# A nanobody for a 3CxxC-type domain-containing protein

The target is a 3CxxC-type domain-containing protein from the Colletotrichum acutatum species complex.

Target sequence: MAKRNSFNRSTGKKTSFTFPLLHAKVANAVNDHVIVVWVSIKTTQEPNNTHPTSVVGKFTCDNDACPNKTWTSGNVALQIQGYPGGGYNAVVYNQQCRVCKRLGIFSLNEDTYVDRIAYRLKKWAGVAMERPVYEKKGTPPHKKELCEGCKKGRCRAGFGDLNLY

Starting nanobody, numbered sequentially along the chain: QVQLQESGGGLVQPGGSLRLSCAASGFTFGDYPMSWVRQAPGEGREWVSTITWSGGTTYYADSVEGRFTIARDNVKNTLYLLMDSLKSDDTAVYYCARTRERNGLFGILYWGQGTQVTVSS

Folding the sequences together gives this model.
Amino acid sequence: MAKRNSFNRSTGKKTSFTFPLLHAKVANAVNDHVIVVWVSIKTTQEPNNTHPTSVVGKFTCDNDACPNKTWTSGNVALQIQGYPGGGYNAVVYNQQCRVCKRLGIFSLNEDTYVDRIAYRLKKWAGVAMERPVYEKKGTPPHKKELCEGCKKGRCRAGFGDLNLY
Amino acid sequence: QVQLQESGGGLVQPGGSLRLSCAASGFTFGDYPMSWVRQAPGEGREWVSTITWSGGTTYYADSVEGRFTIARDNVKNTLYLLMDSLKSDDTAVYYCARTRERNGLFGILYWGQGTQVTVSS
Repeated sequence: MAKRNSFNRSTGKKTSFTFPLLHAKVANAVNDHVIVVWVSIKTTQEPNNTHPTSVVGKFTCDNDACPNKTWTSGNVALQIQGYPGGGYNAVVYNQQCRVCKRLGIFSLNEDTYVDRIAYRLKKWAGVAMERPVYEKKGTPPHKKELCEGCKKGRCRAGFGDLNLY
Repeated sequence: QVQLQESGGGLVQPGGSLRLSCAASGFTFGDYPMSWVRQAPGEGREWVSTITWSGGTTYYADSVEGRFTIARDNVKNTLYLLMDSLKSDDTAVYYCARTRERNGLFGILYWGQGTQVTVSS
């Protein structure tokens, strides 16, 4: 599945993304343990669980002359929401270029997305599991003022090991 | 020992109907929510429907709602899936599953063996 980009009206770029076509991979990752179904972010149902965490991704500034053309983040904001009846959704939040202040063009690391959501869904369902071991390399510190998730209070970046899961 | 045995699959034409059964033994059937899950060739598993332990609440995937009916008989220890208005997209192996509810999620404790449903002209 191709990454999803759209525009917000003020800048021509989205502040957040969803990946409903990755549900098949999430369902496979939990299918021996938990029954799950994707719920549209436009639902009127109230979530019964929420969990902010992070994924890995690459951002590209759309300004060709930008000295900060691309950046990789291990702390891309991800908000996971659970709904009654086995429902869930997940929202990944964009980041601004630190030079141009434009919203980035986002490329998701799908494996981290699937892994983080599958882990959370299993934990919510009470499935016994070990906390995954994760080693990050070489990414810049998370800049809250450039993160759309932090602006909405949906980001755990910078809060120790818990920000990864 | 827990056993779940599905039956009732087969070949059917589009628009046809089938009734799947799942015979349960080795546990107290009426204490657990039960689910149907299906897997088409080359695809991941897709949840179909869940019924609470008493049968008082049922949940359906959007793709089957209005066409499929989940039911249980706690005297006979049997789970059912009544499938109407079948489409080629319903072709899959159908599994029954014993579950447990926590935090609105149905954790899977045991799977059945599966029964093949094939919808084709």

All structures here are computed models of the complex, and all binding outcomes are predictions rather than measurements.

## CDR3 and position 35 of CDR1

With the starting nanobody as the template, is it true, as a colleague thinks, that R102->M + G104->H weakens predicted binding?

Yes, it does. In the template, binder R102 rests against target A125, and the backbone of binder G104 hydrogen-bonds to the backbones of target G85 and G86. The new design cannot be placed reliably on the target. Histidine may crowd this close backbone approach, but the effects of the two mutations cannot be separated.

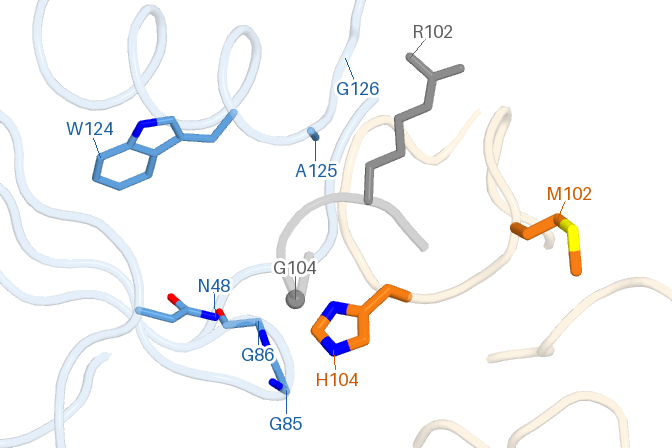
R102->M + G104->H laid onto the template's pose, with old side chains in grey, new ones in orange, and target residues including G85, G86 and A125 in blue. The close-ups each come from a single predicted structure, whose polar contacts are dashed; the text goes by what most predictions agree on, which may be fewer bonds.

Is modelled complex formation favoured or disfavoured by S35->W + I108->L?

Disfavoured. Binder S35 only grazes target I35, whereas binder I108 lies against target D32, H33 and I35 and shares a backbone hydrogen bond with H33. No dependable pose emerges for the mutant. The added bulk of tryptophan, the shifted branch of leucine, or both could be responsible.

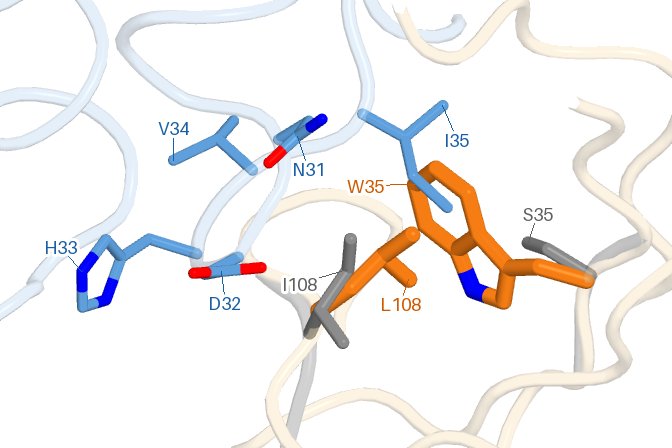
S35->W + I108->L laid onto the template's pose, beside target D32, H33 and I35.

Is S35->W alone predicted to bind more tightly than the template?

No, less tightly. The pose is again uncertain, so tryptophan is harmful even with binder I108 intact. The small serine near target I35 probably occupies a space that cannot take an indole ring. The effect of I108->L alone remains unknown.

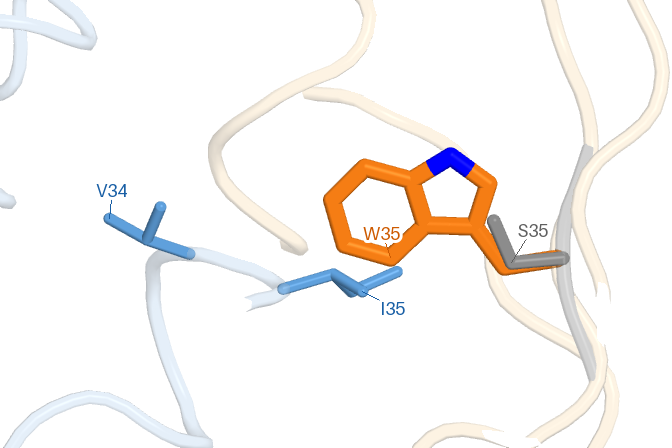
S35->W laid onto the template's pose, near target V34 and I35.

## The middle of CDR3

A colleague expects G107->L to bind more poorly than the template. Do the predictions agree?

No, it is predicted to bind more strongly, and it becomes the template. Binder G107 only brushes target H33 and V34. Leucine supplies a side chain that settles against H33, and binder R102 gains contact with target G126. This added packing may explain the gain.

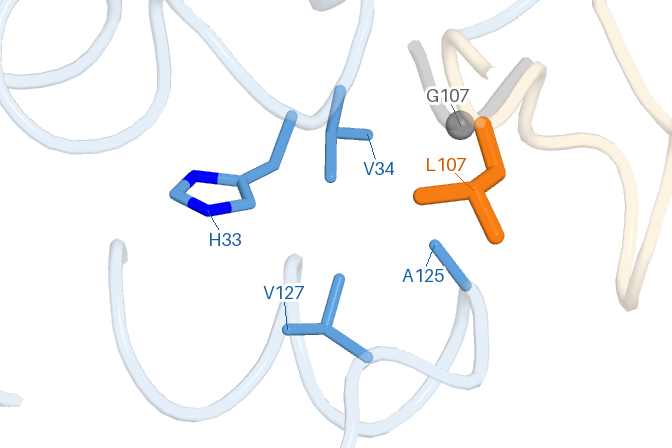
G107->L with target H33, V34, A125 and V127.

Does L105->Q favour or disfavour the computed complex?

It strongly disfavours it. Binder L105 sits among target V34, G86, L121, W124 and A125, a largely hydrophobic pocket, and with glutamine the binder finds no convincing placement. Burying an amide in place of a hydrocarbon probably costs more in lost hydration than the pocket repays.

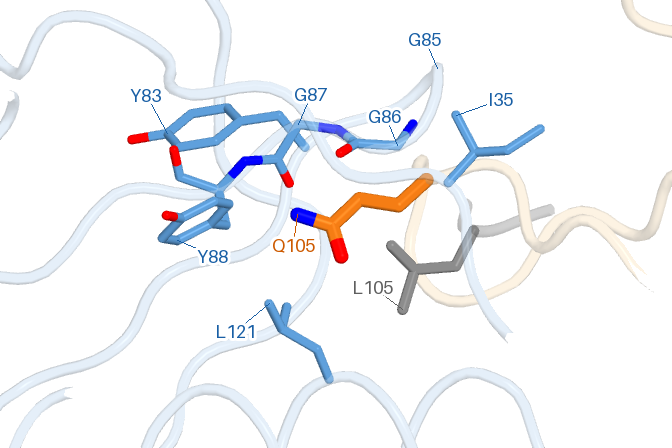
L105->Q laid onto the template's pose, with target residues including G86, G87 and L121.

Is the N103->G design expected to bind more tightly than the template?

No, less tightly. Binder N103 leans on target W124 and hydrogen-bonds to its backbone, while its own backbone bonds to target N49. Glycine keeps only the N49 bond. Binder G104 also loses its bond to target G85, and binder L107 its packing against target H33, which suggests that the asparagine steadies the surrounding loop.

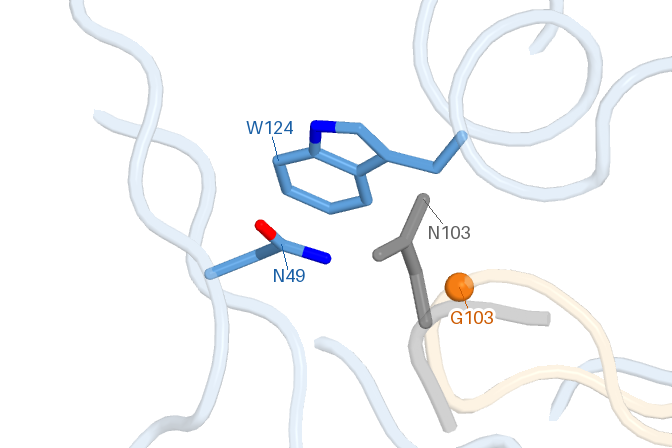
N103->G with target N49 and W124.

## Around target I35

Is a colleague right to suspect that T99->V lowers predicted affinity?

Yes, it is lower. Threonine and valine at binder position 99 both make only glancing contact with target I35, so the contacts do not explain the result.

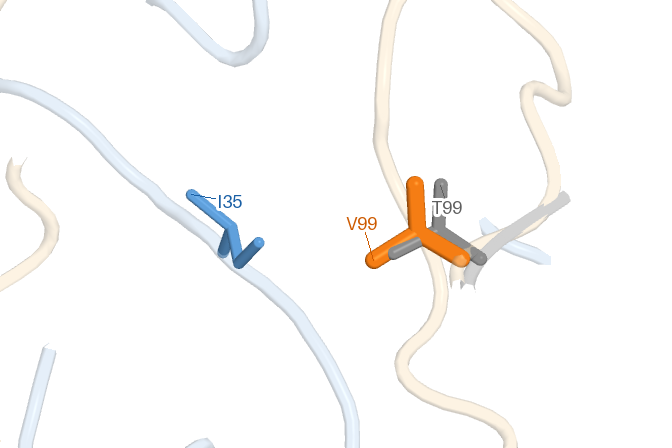
T99->V beside target I35.

In the models, is association helped or hindered by F106->W + I108->V?

Greatly hindered. Binder F106 packs against target I35 and G85, and binder I108 against target H33 and I35. Their backbones also hydrogen-bond to target I35 and H33, respectively. The mutant has no trustworthy pose. Enlarging one side chain while shortening the other may upset this backbone pairing, though neither mutation can be singled out.

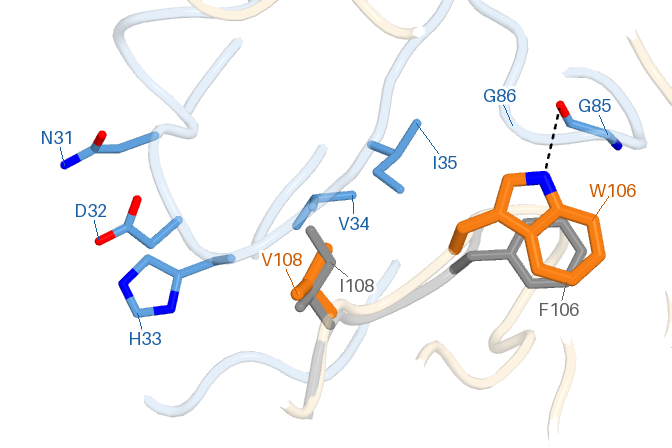
F106->W + I108->V with target residues including H33, I35 and G85.

Does F106->K give tighter predicted binding than the template?

No, far weaker. The phenyl ring that covers target I35 and G85 gives way to a flexible, charged chain, and the binder's position becomes uncertain. Neither target residue offers a countercharge, so lysine is probably a poor match for this surface.

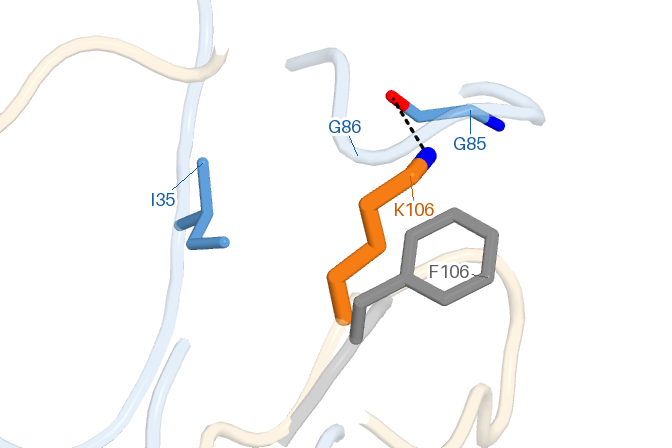
F106->K with target I35, G85 and G86.

## Around target W124 and A125

A colleague thinks N103->S + L105->Y reduces modelled binding. Is that so?

Yes, by a wide margin. In the template, binder N103 engages target W124 and binder L105 occupies the adjacent pocket, but the mutant yields no reliable complex. Serine may be too short to replace asparagine, or tyrosine's hydroxyl may fit badly in the pocket. This design cannot distinguish the two.

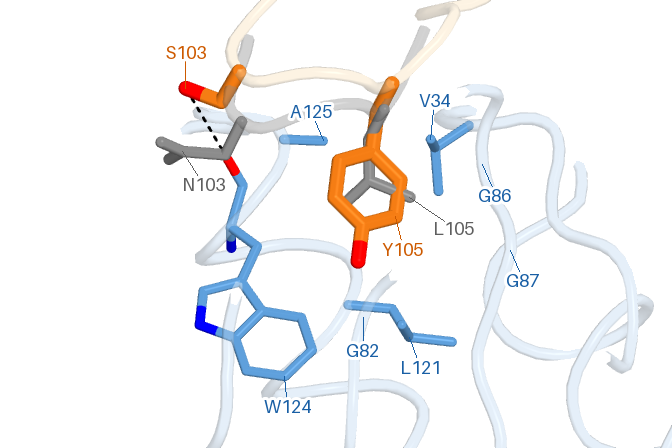
N103->S + L105->Y with target residues including V34, L121 and W124.

Is the predicted complex favoured or disfavoured by N103->Y?

Heavily disfavoured. The amide that bonds to the backbone of target W124 is replaced, and no clear binding mode remains. A bulky ring probably cannot reproduce that short polar link, which glycine also lacks.

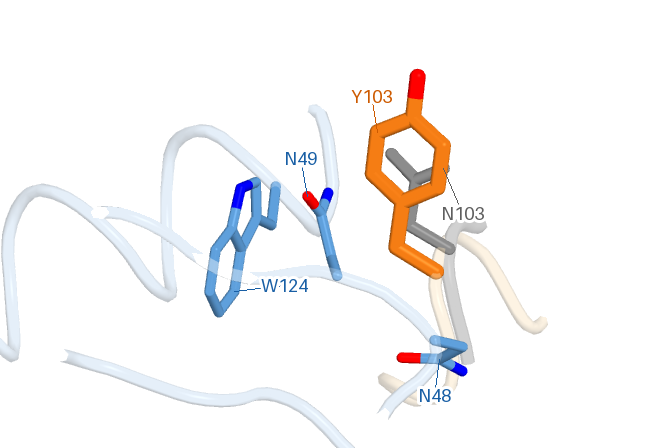
N103->Y with target N48, N49 and W124.

Is L107->A computed to bind more tightly than the template?

Yes, more tightly, and alanine is carried forward. Leucine's packing against target H33 gives way to light touches on target H33, V34, A125 and V127, while binder R100 gains a hydrogen bond to the backbone of target G126. Since leucine beats glycine and alanine beats leucine, a side chain here may help by restraining the loop, with a methyl group allowing a better fit.

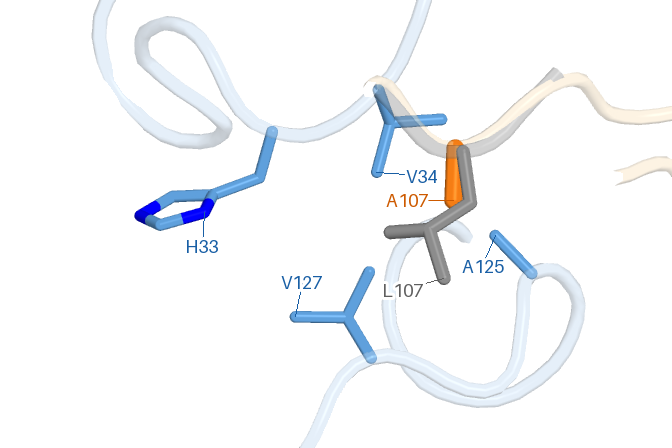
L107->A with target H33, V34, A125 and V127.

Would T99->L + L105->Q bind more poorly in the models, as a colleague supposes?

Yes, much more poorly. Binder T99 hardly meets target I35, while binder L105 occupies the hydrophobic pocket, and the mutant's placement is unresolved. L105->Q alone causes a large loss in the previous template, so it could account for this one. The contribution of T99->L is unknown.

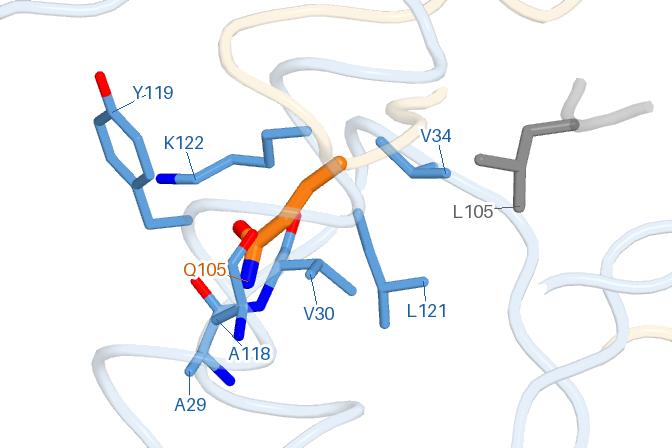
L105->Q laid onto the template's pose, with target residues including V30, V34 and L121.

Does W53->S + L105->F favour or disfavour predicted complex formation?

It favours it, and both mutations enter the template. Binder F105 keeps leucine's contacts with target V34, G86, L121, W124 and A125 and also reaches target G82 and G87. Binder position 53, in CDR2, makes no lasting target contact before or after. Fuller occupation of the pocket is a plausible reason, but neither mutation is tested alone.

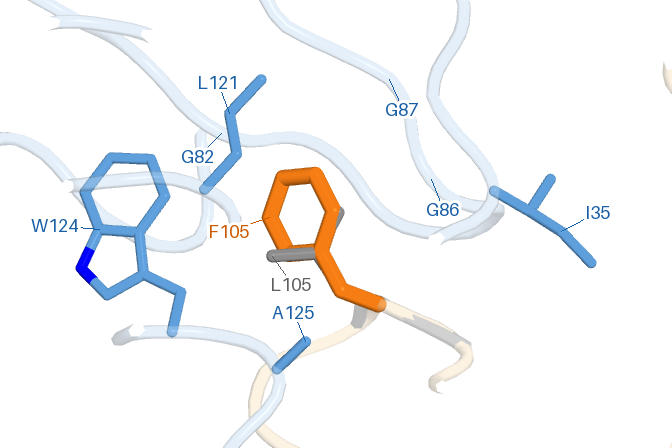
L105->F with target residues including G82, G87, L121 and W124.

Should R102->P be expected to bind more tightly than the template?

No, far less tightly in the prediction. Binder R102 lies against target A125 and G126, whereas proline keeps only A125. Binder N103 gains a backbone hydrogen bond to target N48 but loses its packing against target W124. Proline's constrained backbone may bend the loop away from its preferred shape.

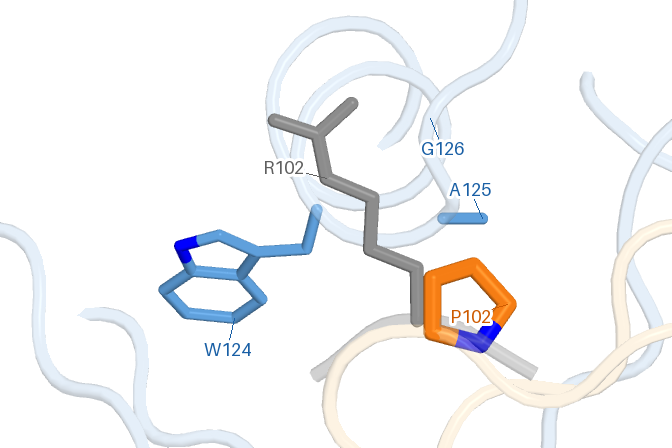
R102->P with target W124, A125 and G126.

## Along target G82 to Y88

A colleague believes F105->Q weakens computed binding. Does it?

Yes, it is weaker. Binder Q105 still meets target G86, W124 and A125 and adds a hydrogen bond to the backbone of target G87, but it loses the ring's packing against target V34, G82, G87 and L121. The polar bond apparently cannot make up for that packing.

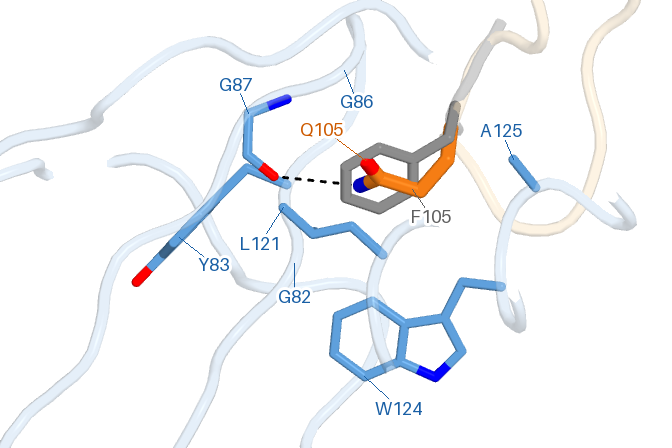
F105->Q with target residues including G82, G87, L121 and W124.

Is modelled association favoured or disfavoured by G104->N?

Neither: it is about the same, and the template keeps glycine. Binder N104 retains the backbone bond to target G86, loses that to G85, and rests against target N48, Y83 and P84. Binder R45 gains packing against target D32, and binder F105 against target Y88. Gains and losses seem to cancel.

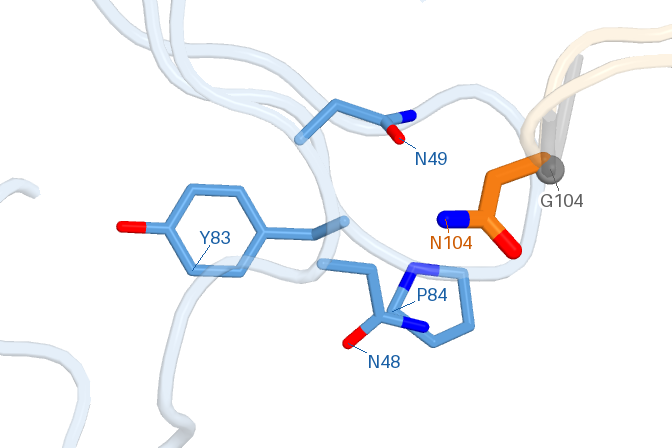
G104->N with target N48, N49, Y83 and P84.

## The whole interface

The best design carries W53->S + L105->F + G107->A. It is predicted to bind far better than the starting nanobody, and its interface is modelled with confidence.

Final sequence: QVQLQESGGGLVQPGGSLRLSCAASGFTFGDYPMSWVRQAPGEGREWVSTITSSGGTTYYADSVEGRFTIARDNVKNTLYLLMDSLKSDDTAVYYCARTRERNGFFAILYWGQGTQVTVSS

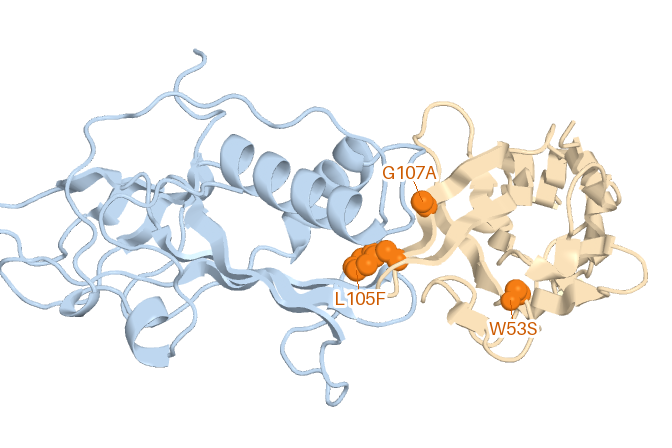
The final complex, with the target in pale blue, the binder in pale orange, and the side chains changed by W53->S + L105->F + G107->A as orange spheres.

The predictions favour an interface carried by CDR3. Binder position 105 needs a hydrophobic side chain for the pocket lined by target V34, L121, W124 and A125, and the best design uses phenylalanine, introduced together with S53. Alanine is the best residue tried at binder position 107. The models also favour keeping binder R102 and N103 against target W124 to G126, and binder F106 and I108 paired with the backbone of target I35 and H33. Binder position 104 accepts glycine or asparagine. Around the loop, binder R45 forms a salt bridge with target D32, while binder W47, Y59 and W111 add packing, though none of these is varied.

The changes to avoid, according to the predictions, are glutamine at binder position 105, lysine at 106, proline at 102, glycine or tyrosine at 103, valine at 99 and tryptophan at 35.